Fitting a nanobody to a DUF4440 protein

How does a binder grip a surface where greasy and charged groups sit side by side? This site on a DUF4440 domain-containing protein from Deinococcus aquiradiocola offers methionine and tryptophan, which favor burial, among histidines and arginines, which need polar partners if they lose their water. We follow a nanobody through a series of changes, each made on the best design so far, called the baseline. All structures and binding outcomes here are computed predictions, not lab measurements.

Target sequence: MIPTNSAAEQDVRRTVTHLHQAMVDARTDVLEDLLDPGYTLTHLTGEVQPREAWFAAIRSRAFEYHHIREVATAVALEPDVAVVTGRGIVTATIHGMRHPWRLAFVMRFVRTGGRWVAMNAQYSTW

Starting nanobody: QVQLQESGGGLVQAGGSLRLSCAASGSIFSGYFMGWYRQAPGKQREFVAISNDRNTMYAGSVKGRFTISRDNAKNTVYLQMNSLEPEDTAVYYCNVSNDDDEYWGQGTQVTVSA

Predicted starting complex, target first:
């Protein structure tokens, strides 16, 4: 079925794009507003990183996001929960290794106070 | 154009070792990334290891057991696989890439028996 283009789905899609732009801009202040305090990121390597450790890696430039091309996304939507699955090419320097990473992701969101807040993300390859 | 040929796969008992090789035909410059991915039947392709001239990165499931290395003079990348387990059974693919180009090998089967 073609995904519904409800206002809620469009809001979630915009939130994902906003999150990706904040990563490229190294705006951890913006990311703080988009991510739950308990947010975790599971990396391609299998490492689970807490939000604050991820912010520290961005601020120290251990993680530098240069460019993110969203290739495909799909949204599974409930009234206050969304799961976004997607694929992208993430050109990033990770601990000194700049590479156009082929990343598939699953991001889980909860709607709080009229906006979508990311609870976790899991990354793999595609 | 670059073509990649993997070799060194085969059947090995758990706890054993294998060394995979990937030879590139054509010119490979120091700016290329060389890496290994694997795919078991019915599963998605999984990252294993990647290297450039100075740095390496490994999947957590293989770190400490597998070592990627390269010989730029021979245009060859290697994967030394030690302490193999049945869960390492997969087709292993060599990958060579830079900002503009990406090349894949045809794969070599690794089968680890209990």

Residues are numbered sequentially along each chain, not by an antibody scheme. Every change is in the binder, whose three variable loops are CDR1, CDR2 and CDR3.

We begin in CDR2 with N55L, replacing an asparagine that grazes the target's Gly96 and Met97. Predicted affinity is far lower. No reliable binding position emerges, so there are no new contacts to inspect, but this spot may need a small polar side chain.

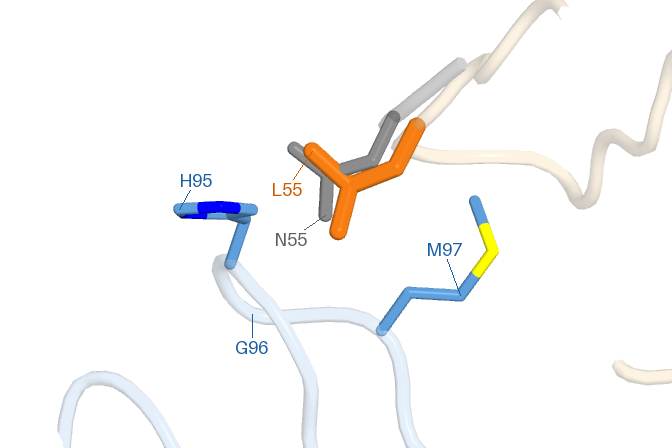
N55L beside target His95, Gly96 and Met97, with the old side chain gray, the new one orange and target residues blue. Only one of the repeated predictions is pictured each time, with dashes for its possible hydrogen bonds; the text counts only contacts that most of the models share.

Next door, T56I replaces a threonine that only brushes target Met97. Predicted binding is about the same, and the baseline stays. Isoleucine is just as peripheral, although binder Asn55 now rests against that methionine.

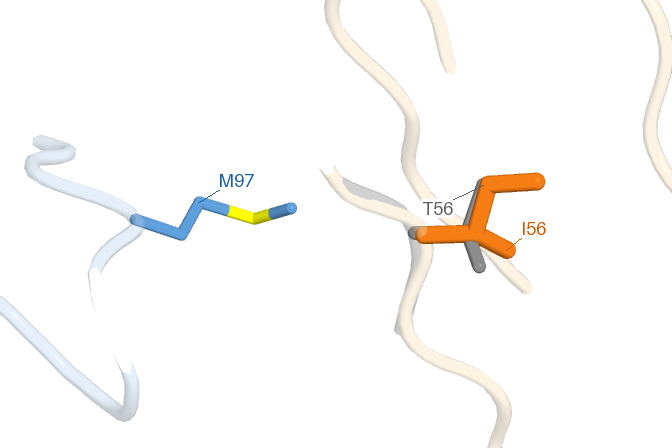
T56I near target Met97.

D99N removes a negative charge from CDR3, at the fringe of target Pro100. The modelled interaction is essentially unchanged, so the change is dropped. Asparagine makes the same faint contact, suggesting that the charge matters little.

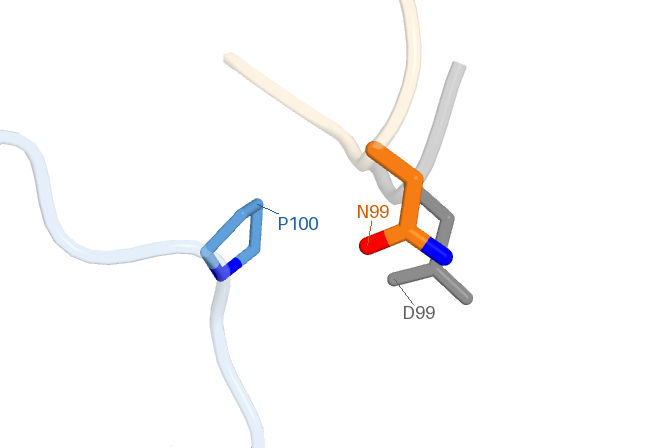
D99N near target Pro100.

N55Y puts an aromatic ring in place of the asparagine skirting target Gly96 and Met97. This design is predicted to bind far worse and cannot be placed confidently on the target. Tyrosine, like leucine, is larger and greasier than asparagine, which may be the shared problem.

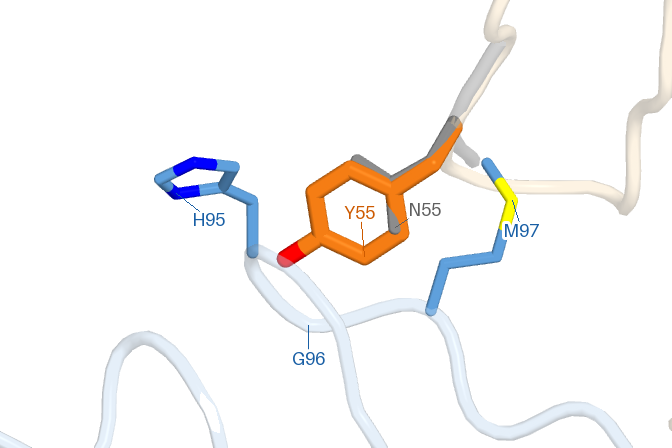
N55Y beside target His95, Gly96 and Met97.

S51T and A59P come together in CDR2, where the serine lightly touches target Met97 and the alanine target Thr45. The pair is predicted to impair binding severely, leaving no trustworthy arrangement of the complex. Proline might distort the adjacent backbone hydrogen bond between binder Gly60 and target Thr45, but neither change can be singled out.

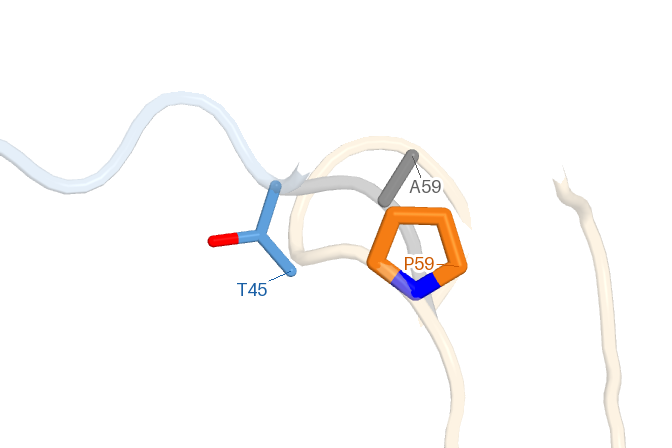
A59P near target Thr45.

S97G removes the side chain of a CDR3 serine that just reaches target His99. The modelled interaction gets much stronger, and this becomes the baseline. Glycine has no lasting contact itself, but the interface shifts. Binder Phe33 trades target Met97 for Pro100, binder Tyr37 hydrogen-bonds to target His99, and binder Arg45 gains a backbone hydrogen bond with target Thr125, while some CDR2 packing is lost. Extra room or backbone freedom probably lets the surfaces settle together.

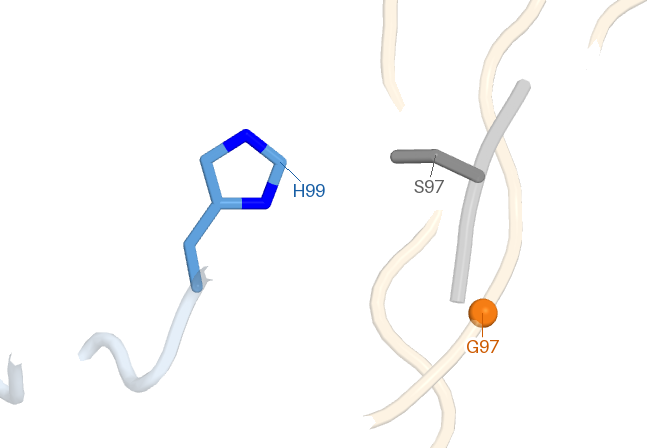
S97G beside target His99.

E102D shortens the CDR3 glutamate that forms a salt bridge with target Arg102. It is predicted to destabilize the complex greatly, so glutamate stays. Aspartate keeps the bridge, but hydrogen bonds from binder Arg45 to target Thr125 and from binder Asn52 to the backbone of target Gly96 disappear. In this setting, the shorter reach may pull the binder out of position.

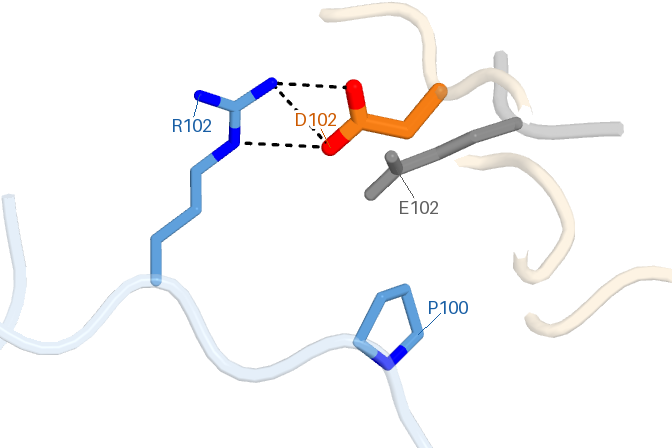
E102D with target Pro100 and Arg102.

The next design pairs F33P in CDR1 with N98V in CDR3. The phenylalanine lies against target His99 and Pro100, while the asparagine has no consistent partner. Predicted affinity is higher, and both changes join the baseline. Proline meets target Met97 and Arg98, while valine makes no steady contact. Binder Ile50 regains target Trp101, and binder Asn95 replaces Tyr37 as the hydrogen-bond partner of target His99. A smaller residue at 33 may permit this fit, though the pair shares the credit.

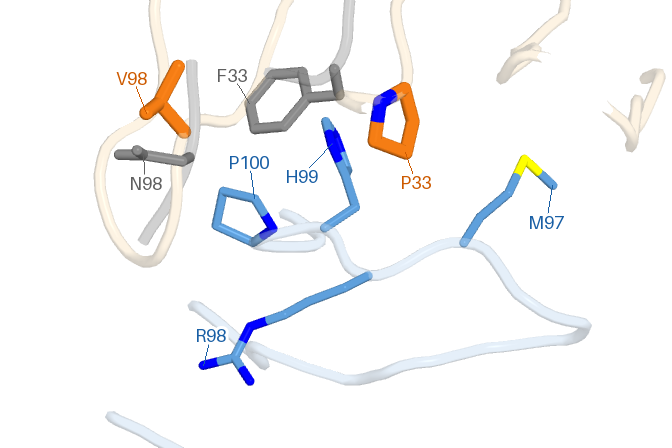
F33P and N98V with target Met97, Arg98, His99 and Pro100.

P33V and M57F replace that proline, which touches target Met97 and Arg98, and a CDR2 methionine resting on target Met97 and Trp101. The design is predicted to bind worse. Valine keeps only Met97, while phenylalanine reaches target Thr45, His95 and Trp101. The added packing may not repay the loss of hydrogen bonds from binder Gly60 and Asn95.

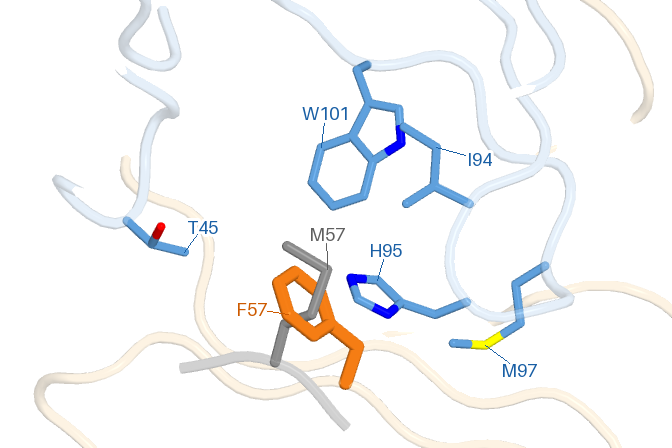
M57F among target Thr45, Ile94, His95, Met97 and Trp101.

I50Y alters a CDR2 isoleucine nestled against target Met97, His99 and Trp101. The modelled interaction gets weaker. Tyrosine retains the latter two and hydrogen-bonds to His99, but gives up Met97. Nonpolar contact across all three seems worth more than the new bond.

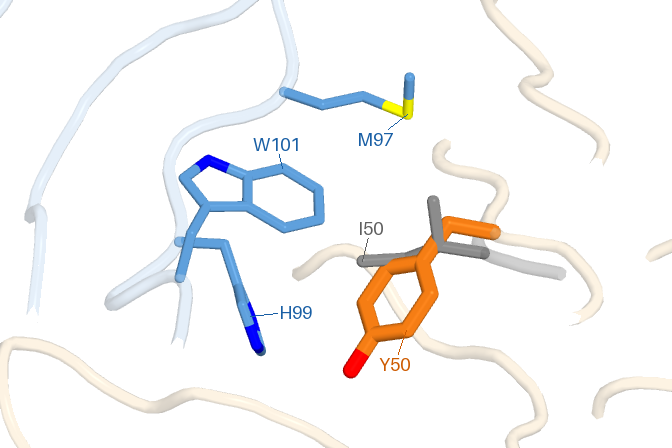
I50Y against target Met97, His99 and Trp101.

G97M puts a long side chain on the binder glycine that skims target His99 and Pro100. Predicted affinity is much lower. The new methionine packs against both, yet binder Asn95 loses its bond to His99 and binder Tyr37 leaves target Thr125. Since glycine also outperforms serine, a side chain here probably obstructs the fit.

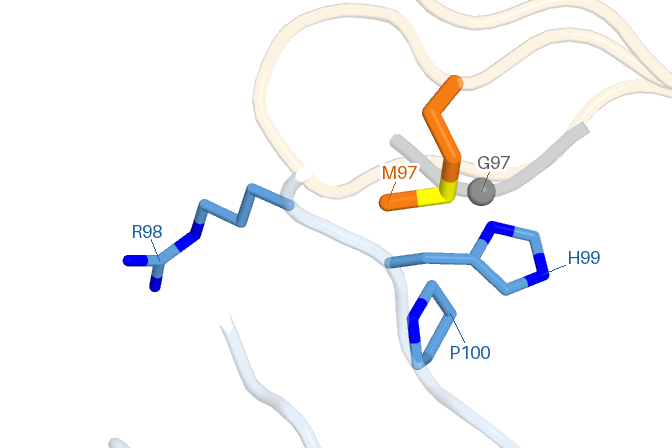
G97M beside target Arg98, His99 and Pro100.

S51M enlarges a serine on the margin of target Met97. Predicted binding holds steady, and serine stays. The longer side chain makes no closer contact, so it probably adds little buried surface.

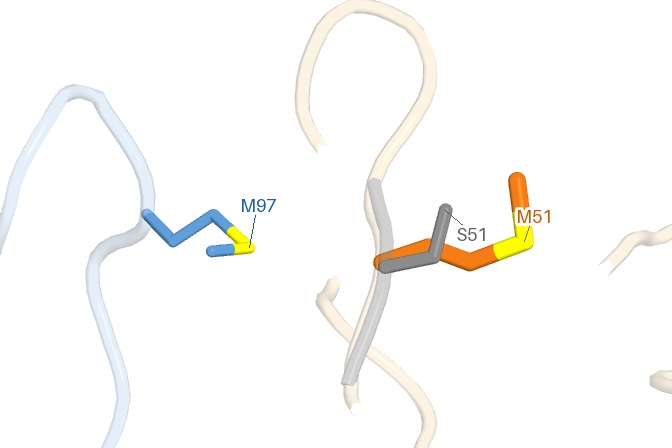
S51M near target Met97.

P33T offers a hydroxyl group where proline lies against target Met97 and Arg98. The change is predicted to impair binding. Threonine keeps Met97 and hydrogen-bonds to target His99, as does binder Tyr37, while binder Asn95 loses that role. The new bonds may merely displace a useful one, and proline's rigidity is gone too.

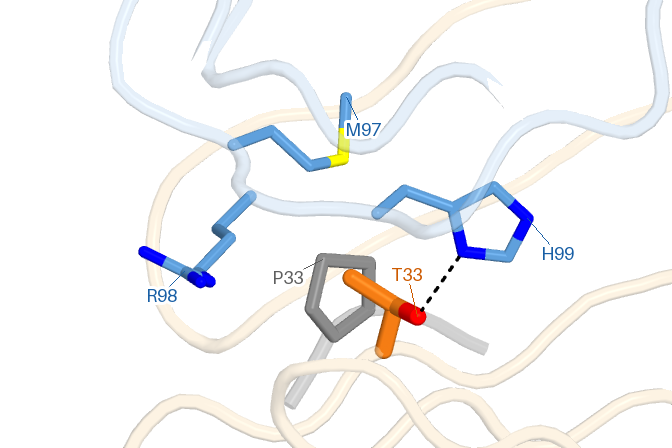
P33T with target Met97, Arg98 and His99.

N55D and D100R alter charges in two loops. In this baseline, the asparagine hydrogen-bonds to the backbone of target His95 and leans on Met97, while the aspartate hydrogen-bonds to target Thr91. Predicted affinity is about level, and neither change is kept. The new aspartate makes only glancing contacts, while arginine lies along target His67 and Thr91. Both may be tolerated, or their effects may cancel.

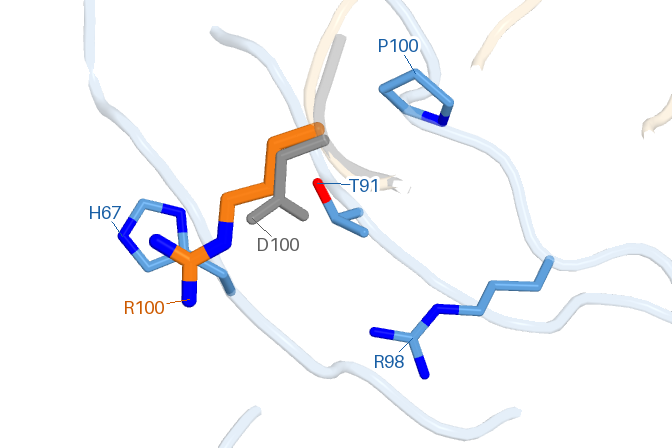
D100R with target His67, Thr91, Arg98 and Pro100.

E102D returns on a baseline that now carries F33P and N98V, again shortening the glutamate paired with target Arg102. It is predicted to stabilize the complex and is carried forward. The bridge persists, binder Asp101 gains another with target Arg69, and binder Phe47 reaches target Thr45. The intervening changes have plausibly reseated the binder so that the shorter acid fits.

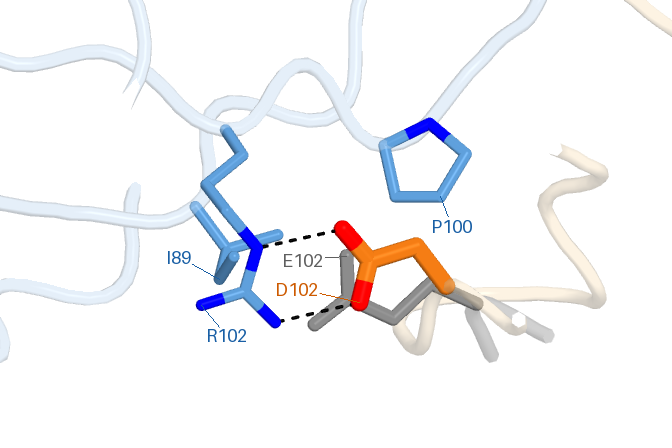
E102D with target Ile89, Pro100 and Arg102.

P33F restores the original phenylalanine in place of a proline now resting only on target Met97. The modelled interaction gets far weaker. The ring contacts target Met97 and Arg98, but binder Ile50 loses Met97, and binder Asn52 loses its bond to target Gly96. Its bulk probably displaces CDR2, and this reversal supports a role for proline itself.

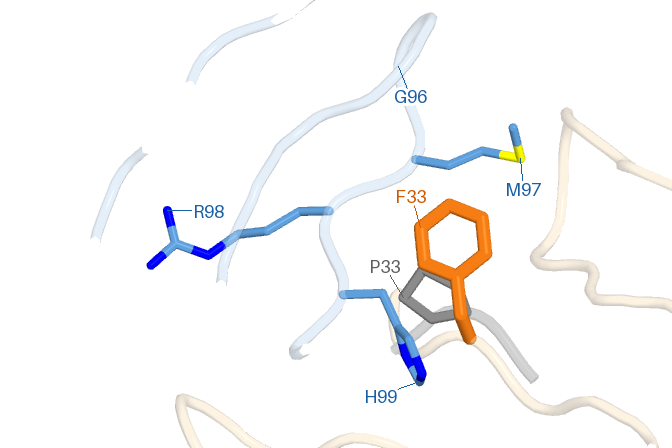
P33F beside target Gly96, Met97, Arg98 and His99.

I50M swaps the branched side chain touching target Met97, His99 and Trp101 for a flexible one. Predicted affinity hardly moves, so isoleucine remains. Methionine covers the same residues, consistent with a need for a medium-sized nonpolar group.

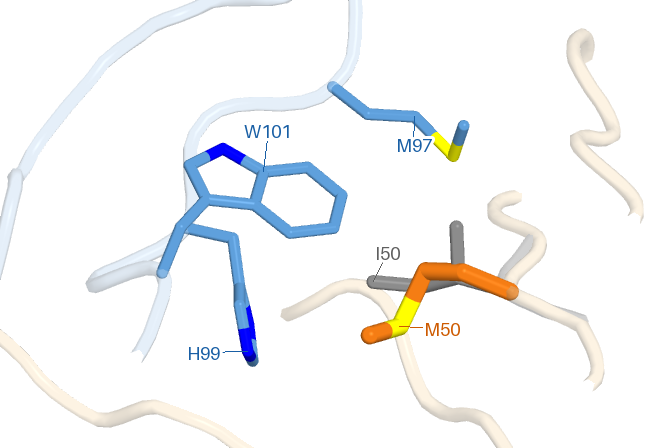
I50M against target Met97, His99 and Trp101.

Y58K introduces a positive charge where a CDR2 tyrosine grazes target Thr45. The design is predicted to bind about as well and is not adopted. Lysine stays equally marginal. Binder Asp101 loses its bridge to target Arg69, suggesting that this pairing is dispensable.

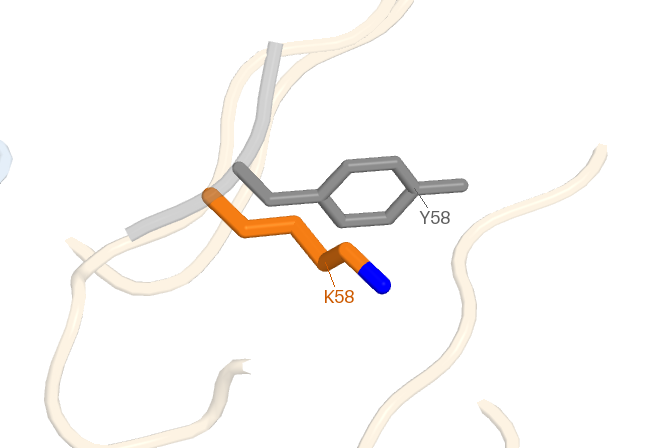
Y58K, with no target residue close enough to be drawn.

The best design carries F33P, S97G, N98V and E102D. It is predicted to bind far better than the start, with a confidently modelled interface.

Final nanobody: QVQLQESGGGLVQAGGSLRLSCAASGSIFSGYPMGWYRQAPGKQREFVAISNDRNTMYAGSVKGRFTISRDNAKNTVYLQMNSLEPEDTAVYYCNVGVDDDDYWGQGTQVTVSA

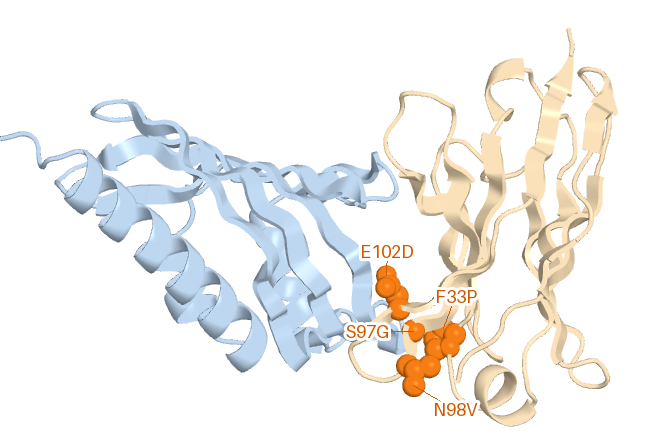
The final complex, with the target pale blue, the binder pale orange and side chains that differ from the start as orange spheres.

The predictions favor compact nonpolar packing around the target's Met97, His99 and Trp101. On the binder, that means proline at 33 and isoleucine or methionine at 50, with glycine at 97 apparently leaving room. Binder Met57 and the framework residues Tyr37, Arg45 and Phe47 extend the contact to target Leu44, Thr45 and Thr125. The contribution of binder Val98 alone is unknown.

Around that packing, the favored design supplies polar partners. Binder Asn52, Gly60, Asn95 and Asp100 hydrogen-bond to target Gly96, Thr45, His99 and Thr91, respectively. An acid at binder position 102 meets target Arg102, and its preferred length depends on the rest of the binder, with aspartate favored once Pro33 and Val98 are present. The predictions argue against aromatic rings at binder positions 33 and 50, leucine or tyrosine at 55, and a side chain at 97, even one that adds contacts of its own.